A histidine on a loop is the landmark of this site, with a helical stretch of charged residues, glycines and alanines close by. The target is a DUF4276 family protein from a Verrucomicrobiota bacterium, and its partner is a 67-residue minibinder. Every structure and outcome here comes from prediction rather than measurement.

Target sequence: MSLFVECKPDETLAFALGVPRNDIEHANDIGRVCKQLSKRENTIGMVDEDPGSAKPPYFNSFKEQSREHGIRVLLDSQKNNRMIVLSPRLEEWLVQTTKSAGLRMTEHGFNGENGSRLHAEINHRLGSLQRLVEGLLAAQSPRLLRLKLLLTKR

Starting binder: SKLSYPELEKLANRAGKEGKYREAIRALSRMLAMLPGDDGEVLAARKRVLAKMKEYAQKRNAKEAAQ

The binder's second helix meets that histidine, His108, and its target neighbours Leu103 and Glu107. Its third helix follows the target from Arg131 to Gln140. Each round mutates the current lead, meaning the best binder so far.

Is p.Lys54Thr an improvement or a regression over the starting design? A predicted improvement, and it becomes the current lead. Lys54, on the third helix, rests against the target's Ala138. Threonine hydrogen-bonds to that alanine's backbone through both its side chain and its own backbone. This may outweigh the backbone hydrogen bond lost between binder Ser29 and target His108.

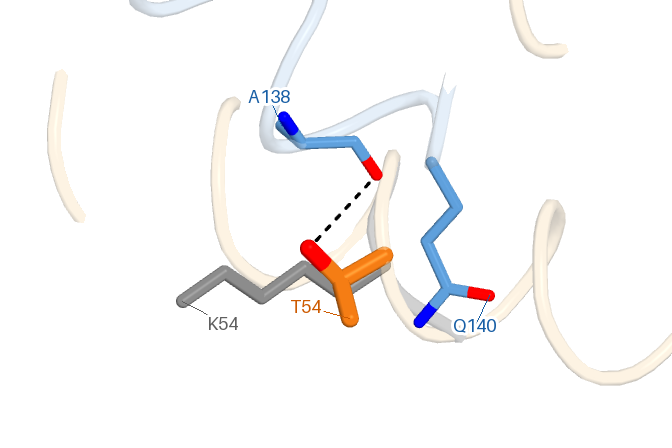
The p.Lys54Thr mutation, with the old side chain gray, the new one orange, and target Ala138 and Gln140 blue. The close-ups each come from a single predicted structure, whose polar contacts are dashed; the text counts only contacts that most of the models share.

True or false: p.Pro36Leu would outperform the current lead? False, the two are predicted to tie, so the lead stays. Leucine turns this loop position's glancing touch on target Arg131 into fuller packing, to no evident benefit.

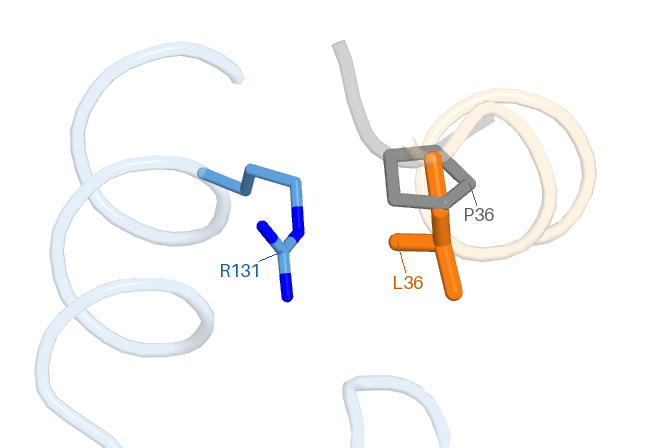
The p.Pro36Leu mutation beside target Arg131.

Is p.Arg46Phe + p.Met53Tyr predicted to be the better binder? No, far worse. Arg46 pairs with the target's Glu134, while Met53 lies over its Gly135 and Ala138. The variant has no reliable pose, so lost charge pairing and aromatic crowding are only possibilities.

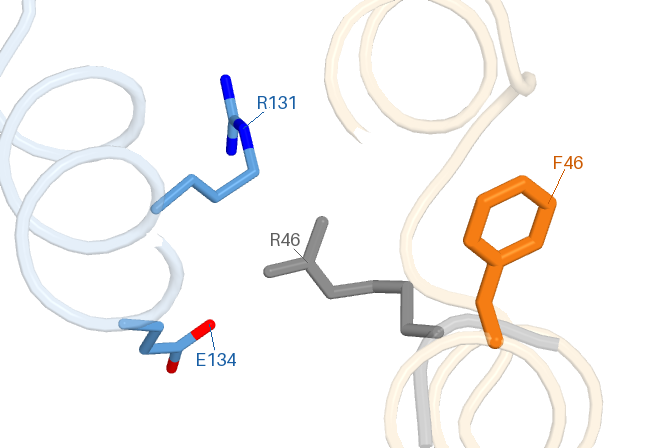
The p.Arg46Phe mutation overlaid on the earlier pose, near target Arg131 and Glu134.

Is p.Leu50Lys + p.Lys59Glu good or bad news for binding? Neither, by prediction, and the lead stays. Lys50 trades leucine's packing against target Glu134 for a salt bridge, while position 59 makes no lasting contact either way. Binder Leu32 gains a contact and Arg46 leaves target Arg131, so the changes may cancel.

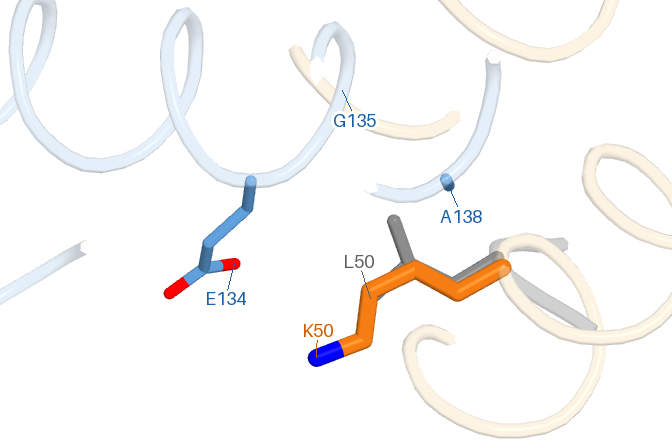
The p.Leu50Lys mutation with target Glu134, Gly135 and Ala138.

How does p.Tyr21Phe + p.Leu35Thr affect the predicted favourability of binding? It goes up, and both mutations are carried forward. Position 21 has no consistent target contact, and loop position 35 only grazes target Arg131, before and after. Binder Ser29 regains its backbone hydrogen bond while Arg46 loses its salt bridge. The contacts leave the gain unexplained.

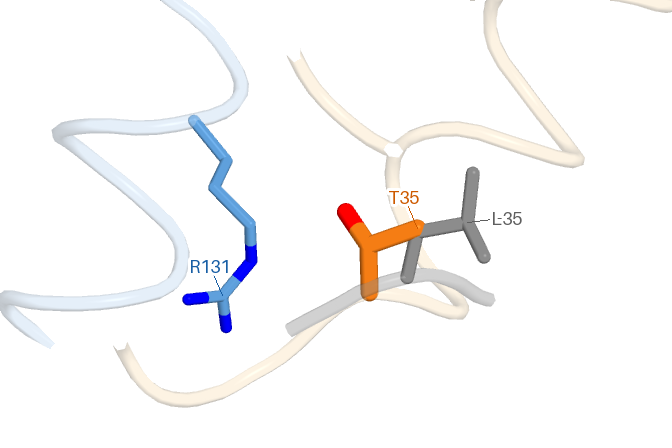
The p.Leu35Thr mutation near target Arg131.

Does p.Pro36Trp + p.Arg46Asp bring an improvement or a regression? A large predicted regression. Trp36 lies against target Arg131, and Asp46 replaces a close approach of positive charges with a salt bridge to that same residue. Both look attractive, so these contacts do not account for the loss.

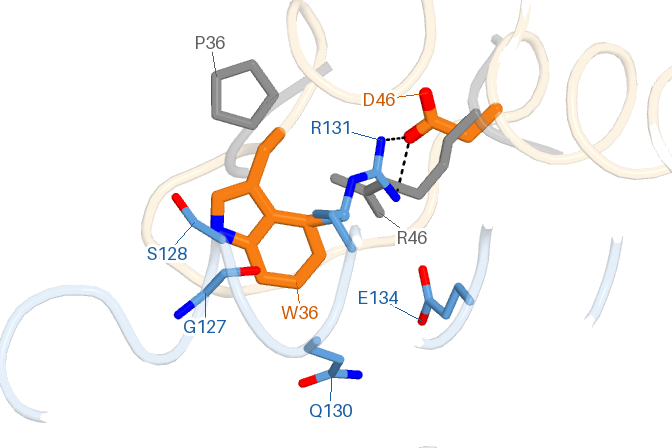
The p.Pro36Trp + p.Arg46Asp pair with target Gly127, Ser128, Gln130, Arg131 and Glu134.

True or false: p.Ser29Ile + p.Thr35Lys would beat the current lead? False, it is expected to do far worse. Ser29 touches target Leu103 and hydrogen-bonds to His108, whereas isoleucine is bulkier and has no hydroxyl. Lys35 could also bring positive charge near target Arg131. Without a dependable pose, neither explanation is secure.

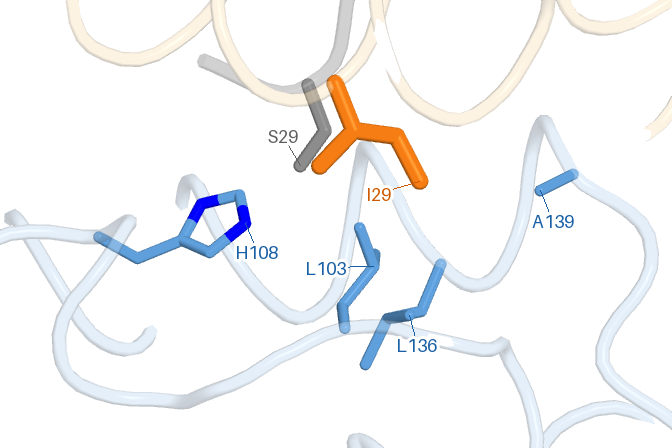
The p.Ser29Ile mutation among target Leu103, His108, Leu136 and Ala139.

Is p.Ala33Lys + p.Leu50Glu predicted to bind better? No, much worse, and its placement is uncertain. Little Ala33 sits against target His108, where lysine may not fit. Leu50 contacts target Glu134, which might repel a glutamate even though lysine was tolerated there.

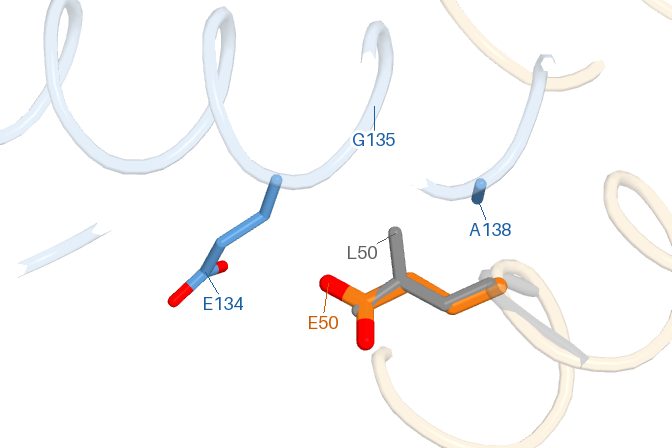
The p.Leu50Glu mutation overlaid on the earlier pose, with target Glu134, Gly135 and Ala138.

What news does p.Arg26Lys + p.Met53Tyr bring for binding? Very bad news, as modelled. Arg26 lies against target Leu103 and forms a salt bridge with Glu107. Lysine keeps the charge but loses arginine's broad, flat tip, and tyrosine may crowd the target helix at Gly135. No trustworthy pose emerges to check either idea.

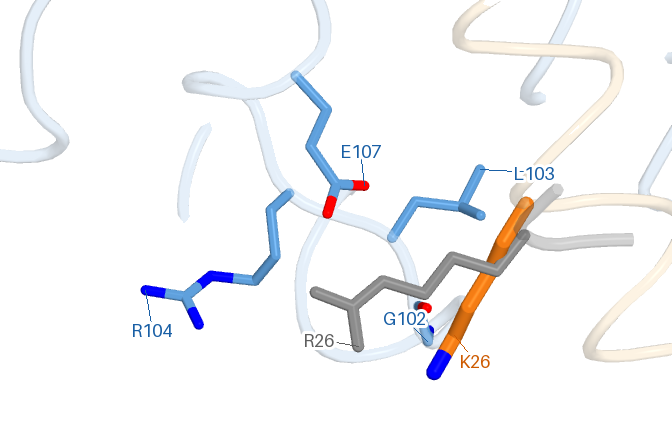
The p.Arg26Lys mutation overlaid on the earlier pose, with target Gly102, Leu103, Arg104 and Glu107.

What does p.Ile25Met + p.Arg26His do to the computed favourability of binding? It goes down. Met25 makes firmer contact with target Ala139, and His26 hydrogen-bonds to target Glu107 and the Gly102 backbone. But the Arg26 salt bridge disappears and binder Ser29 loses part of its hold, perhaps costing more than these contacts and a restored Arg46 salt bridge repay.

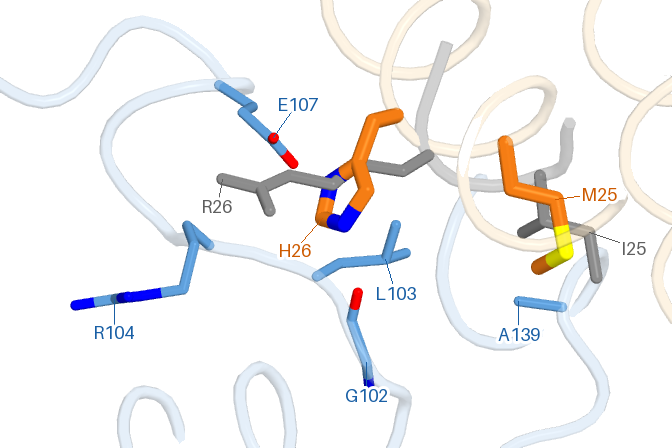
The p.Ile25Met + p.Arg26His pair with target Gly102, Leu103, Glu107 and Ala139.

Is p.Pro36Leu + p.Thr54Ser an improvement or a regression? A predicted improvement, and the new lead. Leu36 now settles against target Gly127, whose lack of a side chain lets a neighbour approach closely. Ser54 gives up threonine's hydrogen bonds and only brushes target Ala138. The new packing may help, but leucine alone tied in an earlier background, so neither mutation can claim the credit.

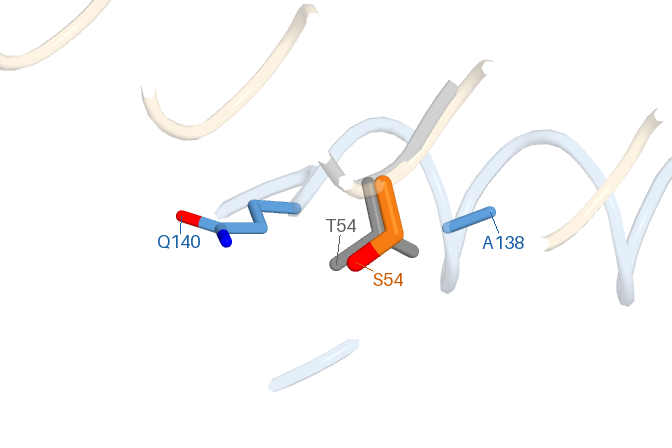
The p.Thr54Ser mutation beside target Ala138 and Gln140.

True or false: p.Ser54Trp would outperform the current lead? False, the prediction is a tie, and serine stays. Tryptophan covers target Ala138 and Gln140 and restores a backbone hydrogen bond to Ala138. There seems to be room for bulk here, but no reward for it.

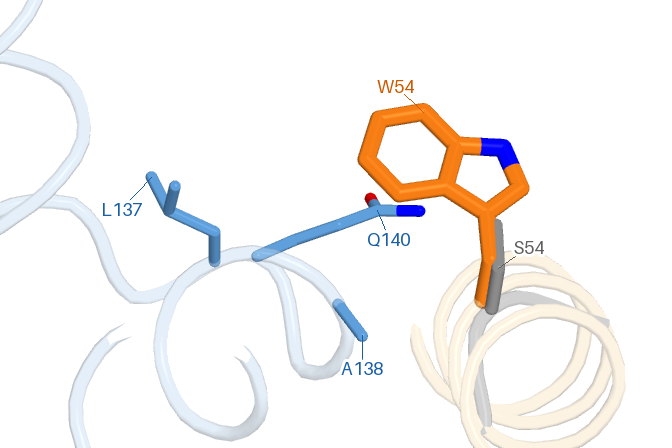
The p.Ser54Trp mutation with target Leu137, Ala138 and Gln140.

Is p.Leu11Arg + p.Arg46Phe predicted to be the better binder? No, far worse, although Phe46 lies against target Arg131 and Glu134, and binder Thr35 gains hydrogen bonds. Position 11, on the first helix, has no steady contact with the target. Arginine there might disturb the binder's fold, but the contacts offer no clear cause.

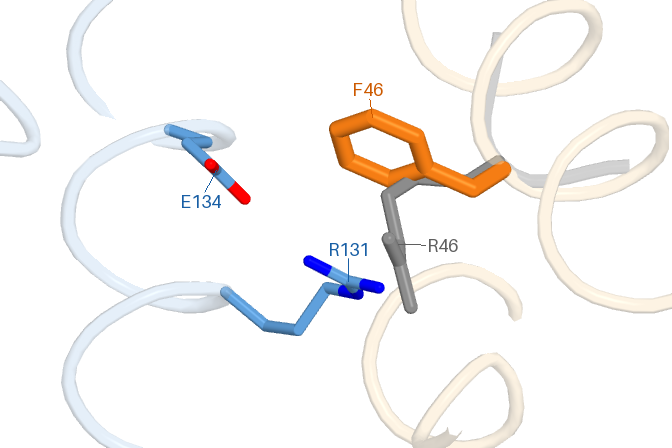
The p.Arg46Phe mutation beside target Arg131 and Glu134.

Is p.Arg46Asn + p.Arg60Lys good or bad news? Bad news for predicted binding. Asn46 still touches target Arg131, but Lys60 loses arginine's hydrogen bond to the backbone of target Ala139, perhaps for lack of reach. The binder's loop gains backbone hydrogen bonds to Arg131, while its Leu36 leaves target Gly127. Either loss could matter.

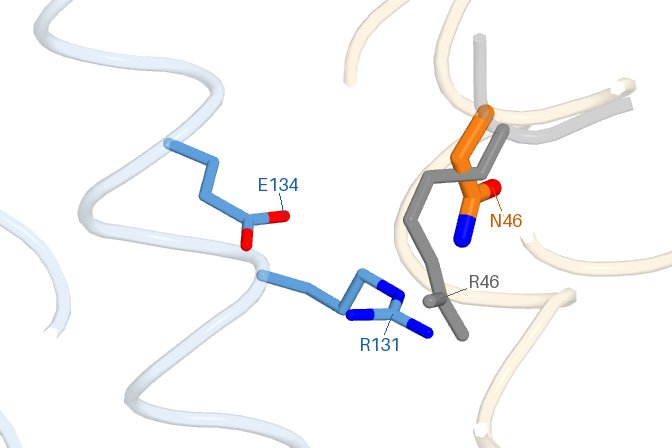
The p.Arg46Asn mutation beside target Arg131 and Glu134.

How does p.Arg26Asn + p.Leu50Tyr affect the modelled favourability of binding? It falls sharply. Tyr50 hydrogen-bonds to target Glu134, but short, neutral Asn26 loses arginine's contacts with target Leu103 and Glu107. The binder shifts and its Ala33 leaves target His108, suggesting a weakened hold on that loop.

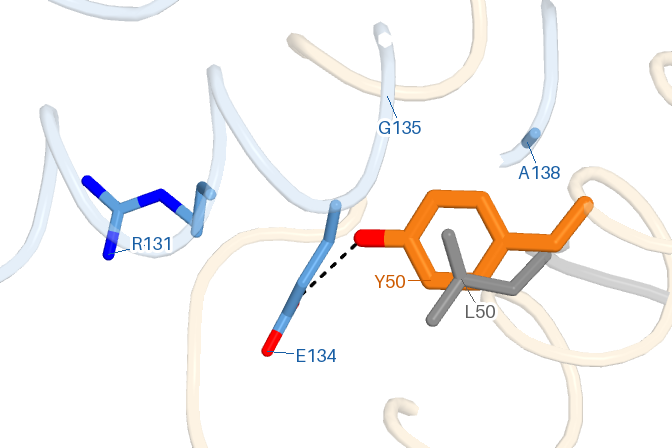
The p.Leu50Tyr mutation with target Arg131, Glu134, Gly135 and Ala138.

Is p.Arg46Phe + p.Ser54Thr an improvement or a regression? A large predicted regression, with no convincing pose. Threonine served beside target Ala138 in earlier leads, so suspicion falls on exchanging flexible Arg46 for a rigid ring beside target Arg131, though that change is not isolated.

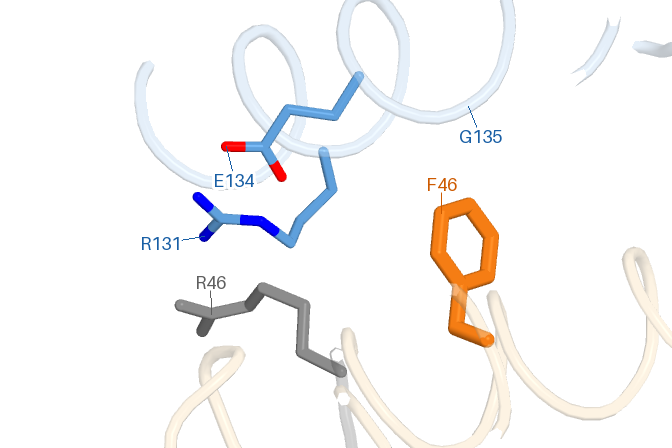
The p.Arg46Phe mutation overlaid on the earlier pose, with target Arg131, Glu134 and Gly135.

True or false: p.Arg46His + p.Leu50Phe would beat the current lead? False, it is predicted to fall far short. His46 loses arginine's packing against target Arg131, and Phe50 trades target Glu134 for Leu137 and Ala138. Binder Ser29 also loses a hydrogen bond to target His108, so the rings may unsettle the wider fit.

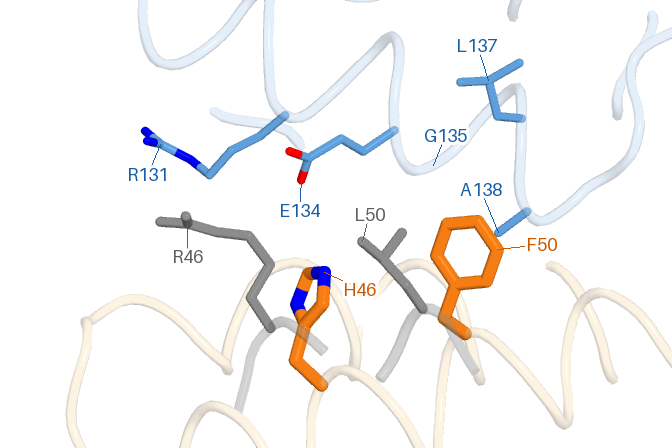
The p.Arg46His + p.Leu50Phe pair with target Arg131, Glu134, Leu137 and Ala138.

Is p.Ser29Asp + p.Arg46Tyr predicted to bind better? No, far worse. Tyr46 hydrogen-bonds to target Glu134, and Asp29 still bonds to target His108, though the backbone hydrogen bond goes. Binder Arg26 loses its contacts with the target, possibly because the new negative charge disrupts its pairing with Glu107.

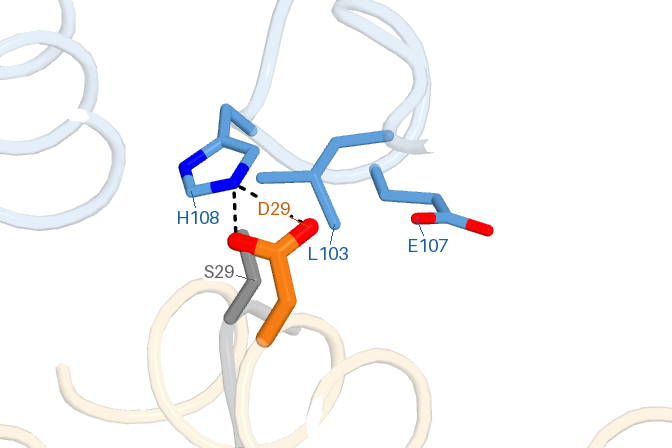
The p.Ser29Asp mutation with target Leu103, Glu107 and His108.

Is p.Ala33Leu good or bad news for binding? Very bad news, by prediction. Leucine keeps alanine's contact with target His108 and reaches Gly109 too. Since this mutation comes alone, the loss belongs to it. Plausibly, the extra bulk stops the second helix from seating comfortably.

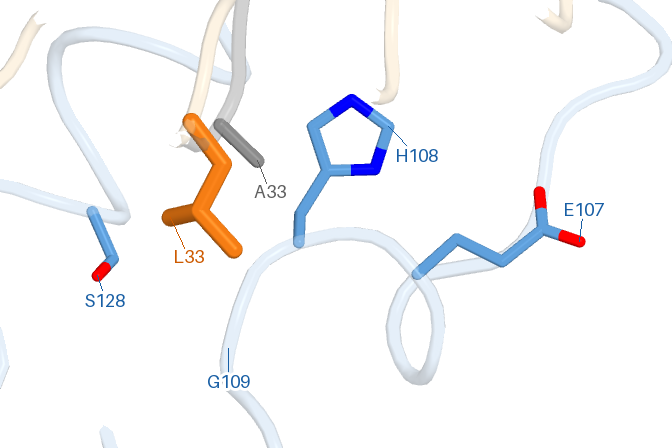
The p.Ala33Leu mutation with target Glu107, His108, Gly109 and Ser128.

The best design overall carries p.Tyr21Phe + p.Leu35Thr + p.Pro36Leu + p.Lys54Ser. It has a confidently modelled interface and is predicted to bind far better than the start.

Final binder: SKLSYPELEKLANRAGKEGKFREAIRALSRMLAMTLGDDGEVLAARKRVLAKMSEYAQKRNAKEAAQ

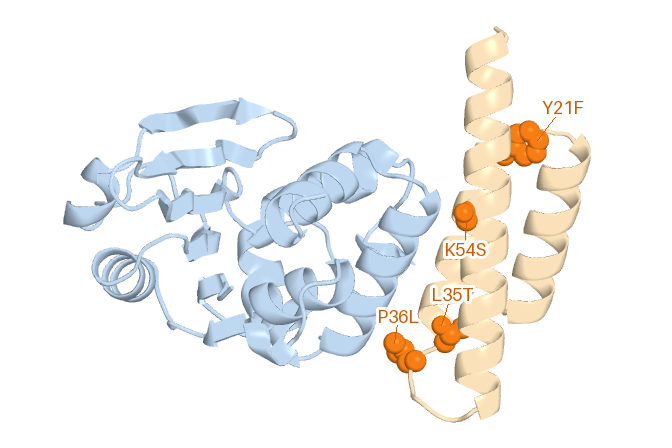
The final complex, with the target pale blue, the binder pale orange, and side chains that differ from the start as orange spheres.

What does this target want? On the binder's second helix, the predictions favour long, positive Arg26 to pair with target Glu107, and small, polar Ser29 and tiny Ala33 against target His108. Binder Arg30 and Leu32 add packing, as does Leu36 in the following loop.

On the third helix, they favour flexible Arg46 against target Arg131 despite the shared charge, and aliphatic Leu50 and Met53 over target Glu134 and Gly135. Binder Ala57, Arg60 and Asn61 supply packing and hydrogen bonds at target Ala139 and Gln140. Binder position 54 is permissive, with serine doing as well as tryptophan.

The clearest thing to avoid is bulk at binder position 33. The predictions also disfavour replacing Arg26, Ser29 or Arg46, or putting aromatic rings at 50 or 53, though all that evidence comes from paired mutations. They tend to reward preserving the fit around the target's histidine loop over adding contacts with larger side chains.